Target, the flagellar secretion chaperone FliS from Halanaerobium: MQARSADQYKQMQIKTASPGKLLLMLYQGGLKFMKLAKKNIKAGKIEESHKNIIKAQNIILELQGTLDKKQGGEIAIQLENLYDYIYRELLQANLNKNTKHLDNVIPLVEELFLTYKEIIVNKGSKDTKKVKAEV

Starting nanobody: EVQLVESGGGLVQPGGSLTLSCAASGSDFSSLVMAWYRQAPGKKRELVAGIITRGVGLYMDSVKGRFTISRDNAKNSVYLQMNSLRAEDTAVYYCAARESTQSSSDPQYWGQGTLVTVSS

Predicted complex (target, then binder):
């Protein structure tokens, strides 16, 4: 059952990083640079692929810095390991100019982005009543 | 405590350009993630652009391609270059910051804001 795994993943993100638009911007930016790097590699644009991979790696490092290992415990360690994996795959994509490494990580980062976006937006929840009162 | 002071706001014609500056004091600027937010009359404050400690600039879709965020760690300053300005860019612009090692993604420090009016 995929529903149990999705709930655990959402709890990982809630416990290890506070929701916010800036964090969404980091994920979205990381995805942008990874997708650009994939296009650059396929087009043989080596310098541009390097620049975009470095930008993506810098974003992953910033995301690692947001982890609350004290509050998140083992879940924060698992997310840190996932970021480490993504960082290493980005390094391999850059060294080998092989888009397979980007294909391995783009879906993972997209899932992180979409999961976190869902948490923030609160579509159709009881919070909708309180939001109308605040505006 | 970090203090942020914006400057560079003003009246500008549509299609024009304006550069906002934000000077920070009271902390190691190189450890701060910096951002610009804006609040138009009657609207919620919204994120516009951010720049991480490692210098990567990031933008919301509404300003992508028109605005550029940059930082000068030697001057403890962050800048927002705004080009191709539109009437809907009219807002109070706020400089904001957080420590890169904090677990919250929300800003910890805010400036008082600088008004940008785009009008003929």
């Amino acid at each position: 059952m995929q529903a149990r795994s999705a709930d655990q993943y959402k709890q990982m993100q809630i416990k290890t990083a506070s929701p916010g638009k800036l964090l969404l911007m980091l994920y979205q930016g990381g995805l942008k640079f990874m997708k650009l790097a994939k296009k650059n590699i396929k087009a043989g644009k080596i310098e541009e692929s390097h620049k975009n991979i470095i930008k993506a790696q810098n974003i992953i490092l910033e995301l690692q810095g947001t982890l609350d290992k004290k509050q998140g415990g083992e879940i924060a360690i698992q997310l840190e390991n996932l970021y480490d994996y993504i960082y290493r795959e980005l390094l391999q994509a850059n060294l080998n100019k092989n888009t397979k490494h980007l294909d391995n990580v783009i879906p993972l980062v997209e899932e992180l982005f979409l999961t976190y976006k869902e948490i923030i937006v609160n579509k159709g929840s009881k919070d909708t009543k309180k939001v109308k009162a605040e505006v | 405590e970090v203090q942020l002071v914006e400057s560079g706001g003003g009246l500008v014609q549509p299609g024009g350009s304006l550069t906002l500056s934000c000077a920070a004091s009271g902390s190691d600027f190189s450890s701060l993630v910096m951002a610009w937010y804006r609040q138009a009359p009657g609207k919620k404050r919204e994120l516009v652009a951010g720049i991480i400690t490692r210098g990567v600039g990031l933008y919301m879709d509404s300003v992508k391609g028109r605005f550029t965020i940059s930082r000068d760690n030697a001057k403890n300053s962050v800048y927002l270059q705004m080009n191709s300005l539109r009437a809907e860019d009219t807002a109070v612009y706020y400089c904001a910051a957080r420590e890169s090692t904090q677990s919250s993604s929300d800003p910890q420090y805010w400036g008082q804001g600088t008004l940008v009016t785009v009008s003929s």

The site lies on target helices, where a hydrophobic patch of L22, L23, M25, L26, F33 and I59 is bordered by S18, K55, N58, E62 and T66. The binder meets it with CDR2, CDR3 and nearby framework residues. Numbering is sequential along each chain and follows no antibody scheme. All structures are modelled, and every outcome is a prediction drawn from them, not a measurement.

Q: What does G50L/V56I do? In the binder's CDR2, G50 grazes target L22 and M25, while V56 rests against target F33, K55 and I59.

A: Predicted affinity falls, and the starting design stays. The candidate has no reliable pose. Leucine may need room that glycine did not, though either swap could be responsible.

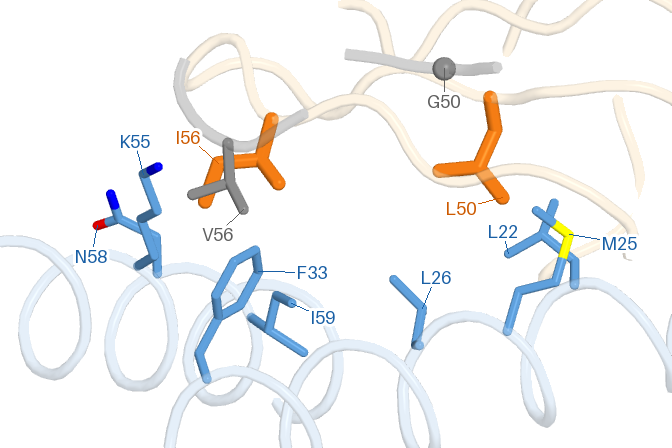
Binder swaps G50L/V56I near target L22, M25, F33 and I59, with old side chains gray, new ones orange and target residues blue. The close-ups each come from a single predicted structure, whose polar contacts are dashed; a bond that most other predictions lack is treated as absent in the text.

Q: How does S103A fare? The binder's S103, in CDR3, lies against target D68.

A: Predicted affinity is about unchanged, and the swap is not kept. Alanine still touches target D68, which suggests that the serine hydroxyl adds little.

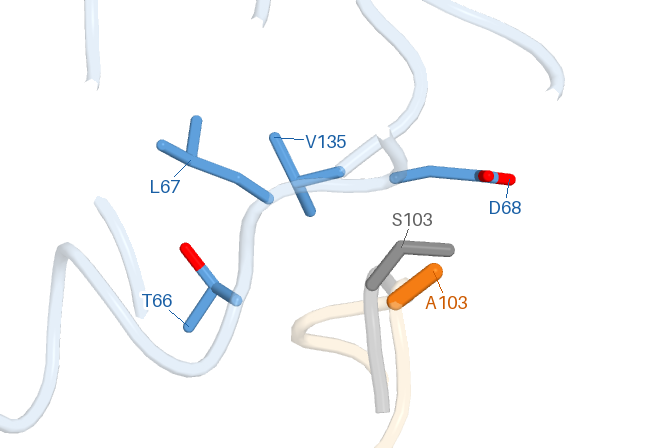
S103A near target T66, L67 and D68, with the old binder laid onto the new pose.

Q: What about G50V/T53Y? Binder G50 sits at the edge of target L22 and M25, and binder T53 hydrogen-bonds to target E62.

A: The pair lowers predicted affinity and is dropped. No dependable binding arrangement emerges. Valine may crowd the glycine's space, or the much longer tyrosine may fail to reproduce threonine's hydrogen bond.

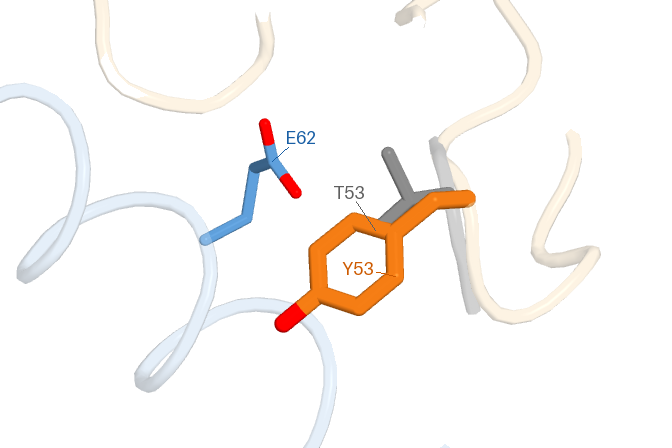
T53Y beside target E62, with the candidate laid onto the earlier pose.

Q: What happens with V56W/L58Y? Binder V56 meets target F33, K55 and I59, and binder L58 nestles against target M25, L26 and I59.

A: Predicted affinity falls, so the start remains the best design so far. The pose is uncertain. Aromatic rings often suit hydrophobic surfaces, but these may be too bulky for the space against the helices.

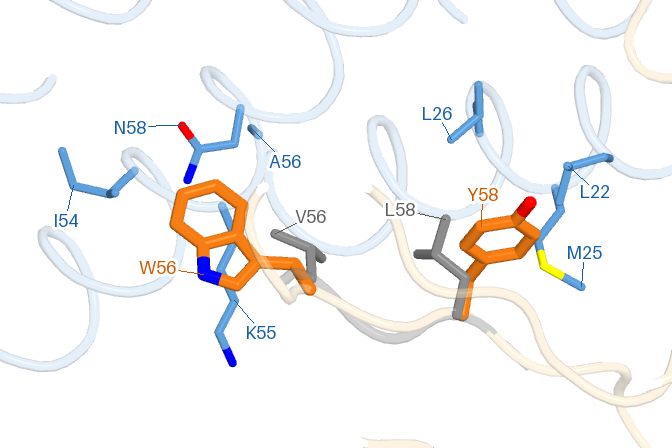
V56W/L58Y, overlaid on the earlier pose, near target M25, L26 and K55.

Q: What does S104P change? The binder's S104, in CDR3, only brushes target S18.

A: Predicted affinity rises, making this the best design so far. P104 lies against target L23 and T66, and its backbone hydrogen-bonds to that of target G20. Proline offers a nonpolar ring and restricts backbone motion, so it probably holds the loop in a shape that fits here.

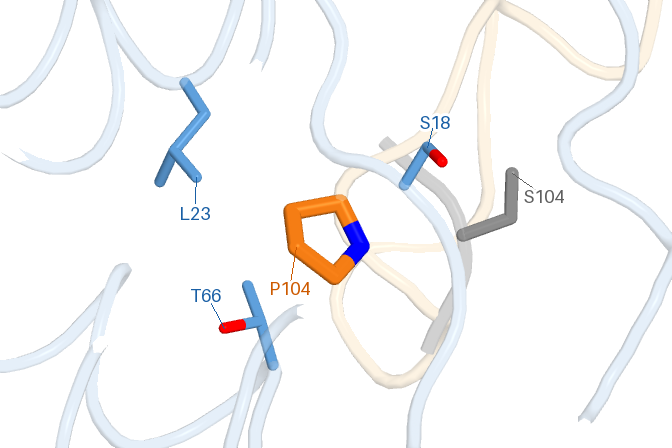
S104P with target S18, L23 and T66.

Q: How does V56E/L58I/T101Q/S105H compare? Binder V56 now touches target F33 and K55, and binder L58 meets target M25, L26 and I59. In CDR3, T101 skims target G65 and T66, and S105 skims target S18 and G20.

A: Predicted affinity falls, and none of the swaps is kept. Binder E56 retains target K55 but loses F33, while binder I58 keeps leucine's partners. Binder Q101, H105 and V33 touch target G65, L23 and L22, respectively, but P104 loses its hydrogen bond and its packing. That loss, or a charge placed beside the hydrophobic patch, may outweigh the gains.

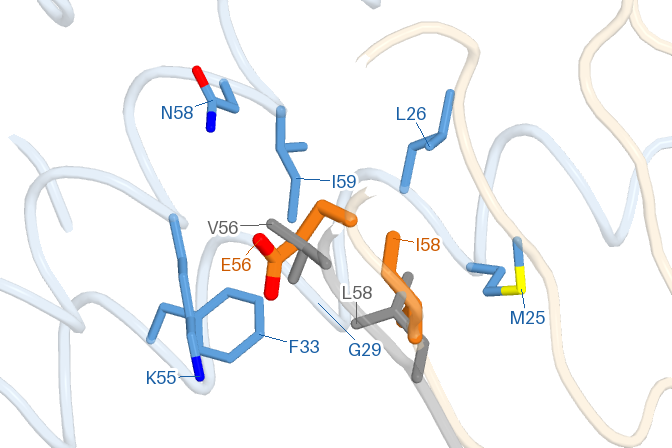
V56E/L58I near target M25, L26, F33, K55 and I59.

Q: What follows from P104S/D106S? Binder P104 has a backbone hydrogen bond to target G20 and leans on target L23 and T66. Binder D106 makes only faint contact with target G20.

A: Predicted affinity falls sharply, and the pair is discarded. The binder cannot be placed with confidence. Giving up proline's packing and stiffness is a likely contributor, although this candidate cannot separate the two swaps.

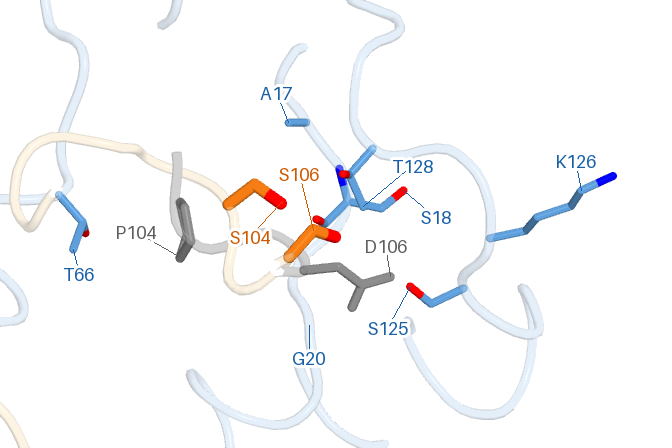
P104S/D106S, overlaid on the earlier pose, near target S18, G20, T66 and K126.

Q: And R54L/L58I? Binder R54 lies along target N58 and L61, while binder L58 covers target M25, L26 and I59.

A: There is a large fall in predicted affinity, and neither swap carries forward. The model finds no convincing pose. Isoleucine preserved the contacts of binder position 58 earlier, so suspicion leans toward losing arginine, whose charge suits the nearby target E62.

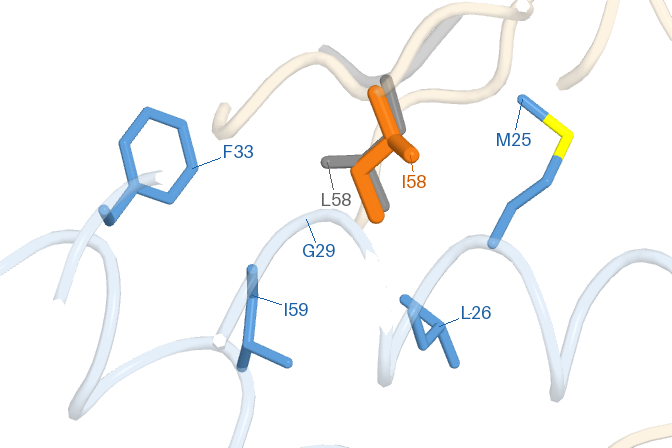
L58I among target M25, L26, F33 and I59.

Q: What does L58F do alone? The binder's leucine sits against target M25, L26 and I59.

A: Predicted affinity falls steeply, and leucine stays. There is no trustworthy pose to inspect. Both side chains are hydrophobic, so the likely problem is shape: a broad, rigid ring may not fit where branched leucine does.

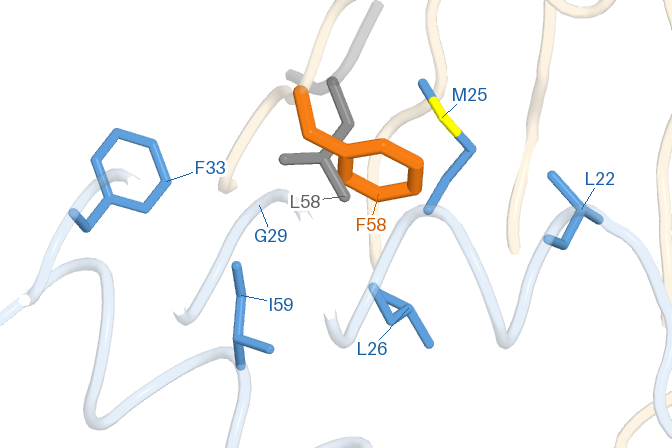
L58F with target M25, L26, G29, F33 and I59.

Q: What does D106S do alone? The binder's aspartate just reaches target G20.

A: It lowers predicted affinity and is set aside. The pose is unresolved, and so faint a contact does not explain the result. The fall is smaller than with P104S/D106S, which supports a separate contribution from the proline.

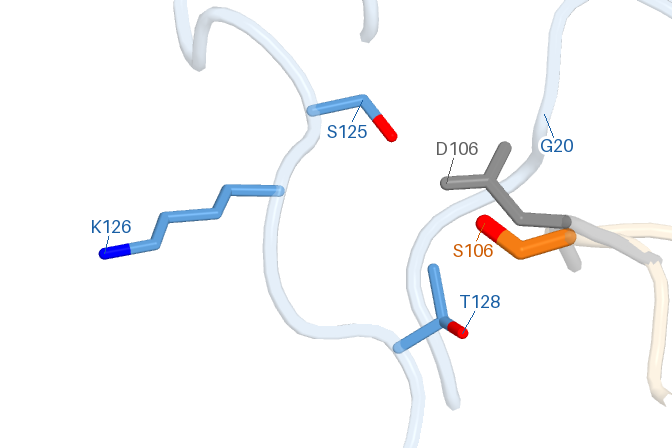
D106S, overlaid on the earlier pose, near target G20, S125, K126 and T128.

Q: How does S105E/Q108L turn out? In CDR3, S105 lightly touches target S18 and G20, and Q108 has no consistent target partner.

A: Predicted affinity rises, and this candidate becomes the best design so far. Binder E105 forms a salt bridge with target K123, and binder L108 settles against target S18 and P19. The pose shifts: binder Y37 now touches target S18 and hydrogen-bonds to its backbone, binder I52 reaches target L26, and P104 loses its bond to target G20. The added packing and charge pairing plausibly outweigh that loss, but neither swap can take sole credit.

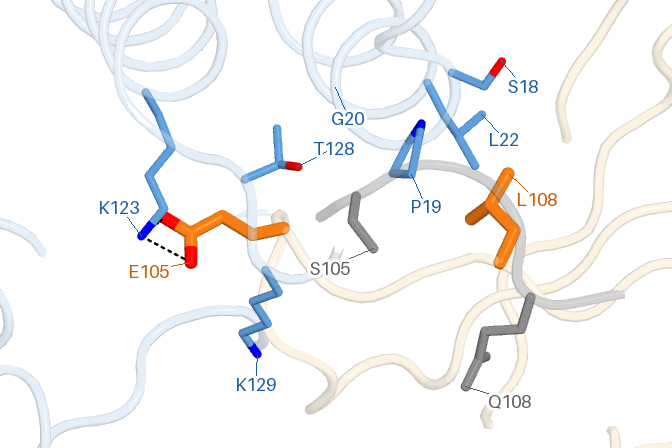
S105E/Q108L with target S18, P19 and K123.

Q: What comes of V56W/S100T? Binder V56 contacts target F33 and K55, and S100 in CDR3 grazes target E62, G65 and T66.

A: Predicted affinity falls a long way, so both swaps are dropped. No clear pose emerges. Tryptophan may again be too large at binder position 56, though threonine could also disturb CDR3.

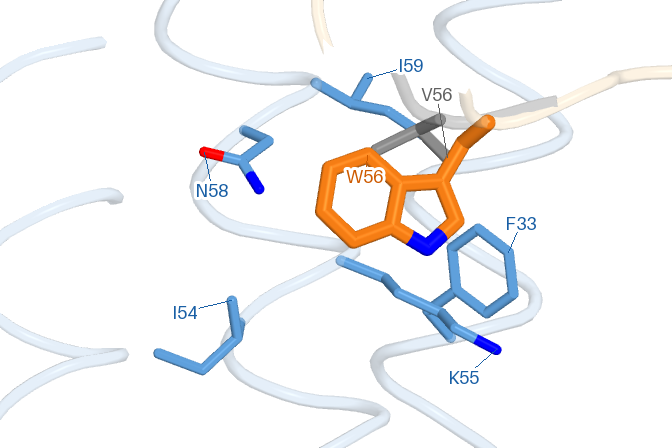
V56W near target F33, K55, N58 and I59.

Q: What about I52F/Y59T? In CDR2, I52 rests on target L26, N58, I59 and E62, while Y59 brushes target M25.

A: Predicted affinity falls, leaving the best design so far in place. Binder F52 keeps target L26 and E62 but trades N58 and I59 for L22 and M25. Binder L58 gains target G29, yet binder V33, Y37 and V56 lose their packing against target E62, S18 and F33, respectively. The ring seems to fit at its neighbours' expense, although Y59T may share the blame.

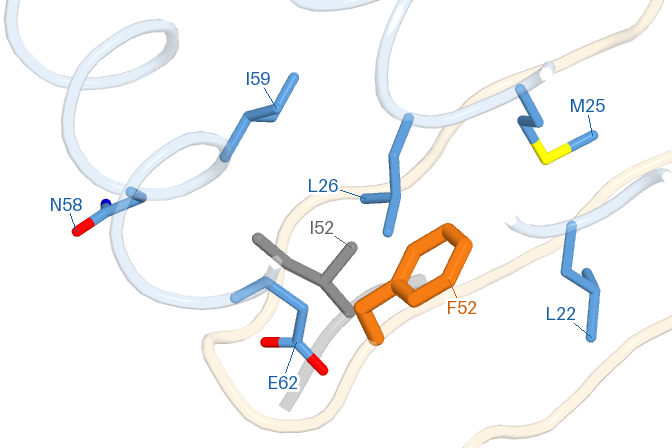
I52F among target L22, M25, L26, N58, I59 and E62.

Q: What is the effect of V56Y/P104Y? Binder V56 lies against target F33 and K55, and binder P104 against target L23.

A: Predicted affinity falls heavily, and the candidate is not kept. Its placement is unreliable. It may both crowd CDR2 and loosen CDR3, but the effects cannot be told apart.

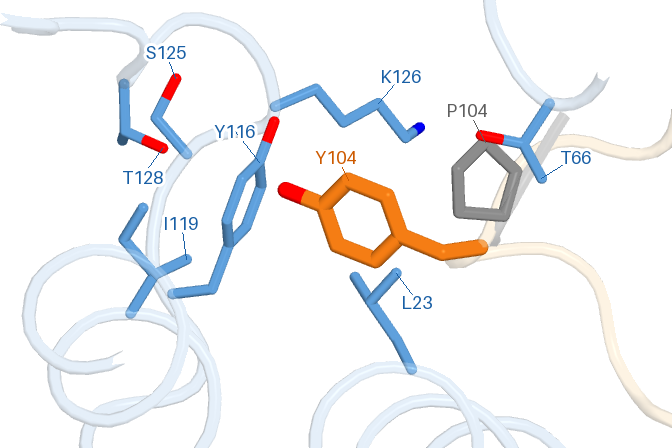
P104Y near target L23, T66 and Y116.

Q: How does V56F/R98M fare? Binder V56 meets target F33 and K55, and R98 in CDR3 leans on target L22.

A: A steep fall in predicted affinity rules out this pair. The model cannot settle on a pose. Excess bulk at binder position 56 would be consistent with the other aromatic swaps there, but removing arginine's charge may matter too.

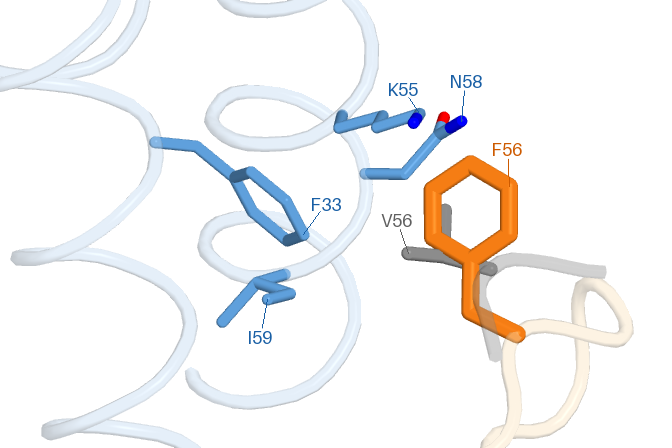
V56F beside target F33, K55, N58 and I59.

Q: What happens with S31R/Y59L/Q102D/E105N? S31 in CDR1 has no regular target contact. Binder Y59 and Q102 skim target M25 and T66, respectively, and binder E105 forms the salt bridge with target K123.

A: Predicted affinity rises, and all four swaps are kept. Binder R31 still has no steady partner, while L59 and D102 retain the same faint contacts. Binder N105 gives up the salt bridge and grazes target P19, and binder L58 gains target G29. These contacts do not readily explain the rise, but they suggest that the salt bridge is dispensable.

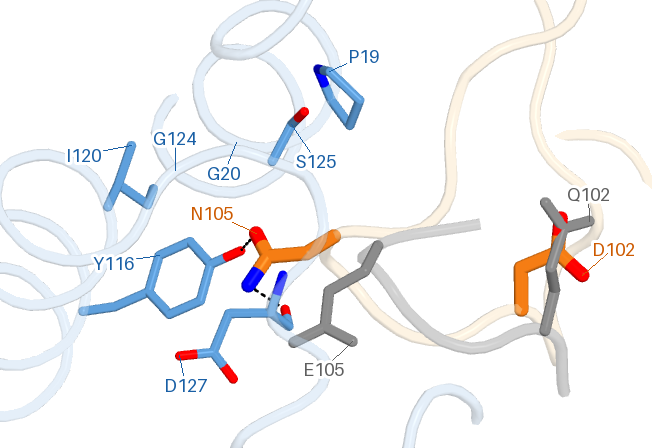
Q102D/E105N near target P19, G20 and Y116.

That candidate is the overall best, differing from the start by S31R/Y59L/Q102D/S104P/S105N/Q108L. Its predicted affinity is far higher than the starting design's, though its modelled interface is only moderately confident.

Final sequence: EVQLVESGGGLVQPGGSLTLSCAASGSDFSRLVMAWYRQAPGKKRELVAGIITRGVGLLMDSVKGRFTISRDNAKNSVYLQMNSLRAEDTAVYYCAARESTDSPNDPLYWGQGTLVTVSS

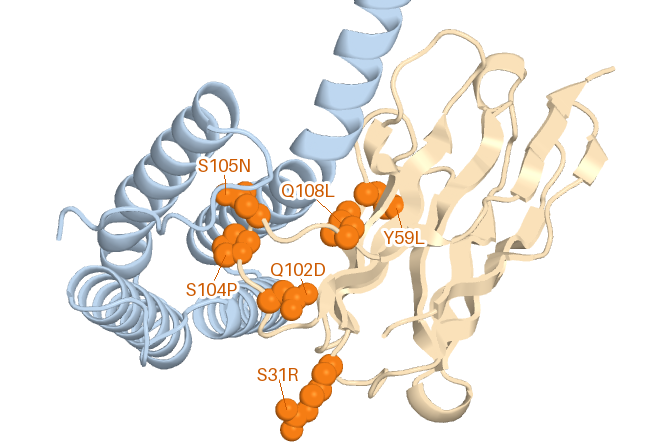
The whole final complex, with the target pale blue, the binder pale orange and side chains that differ from the start as orange spheres.

The predictions favor a binder that covers the target's hydrophobic patch with medium-sized aliphatic side chains. Binder I52, V56 and L58 together cover target M25, L26, F33 and I59, supported by framework L47 and M60. Beside them, binder T53 supplies a hydrogen bond and R54 a salt bridge to target E62, so a small hydroxyl side chain and a positive charge appear to suit that edge.

In CDR3, the predictions favor proline at 104, against target L23 and T66, the only gain traced to a single swap. Binder L108 adds a nonpolar contact with target S18 and P19, and framework Y37 hydrogen-bonds to the target backbone there. Binder D106 is worth keeping despite its scant contact, while position 105 need not be charged.

The predictions argue against extra bulk in CDR2, most clearly phenylalanine at binder position 58. Every candidate that enlarged G50, put a ring at 52 or 53, or replaced R54 or V56 also lost predicted affinity, though always alongside other swaps. They favor keeping that compact core and adding contacts through CDR3.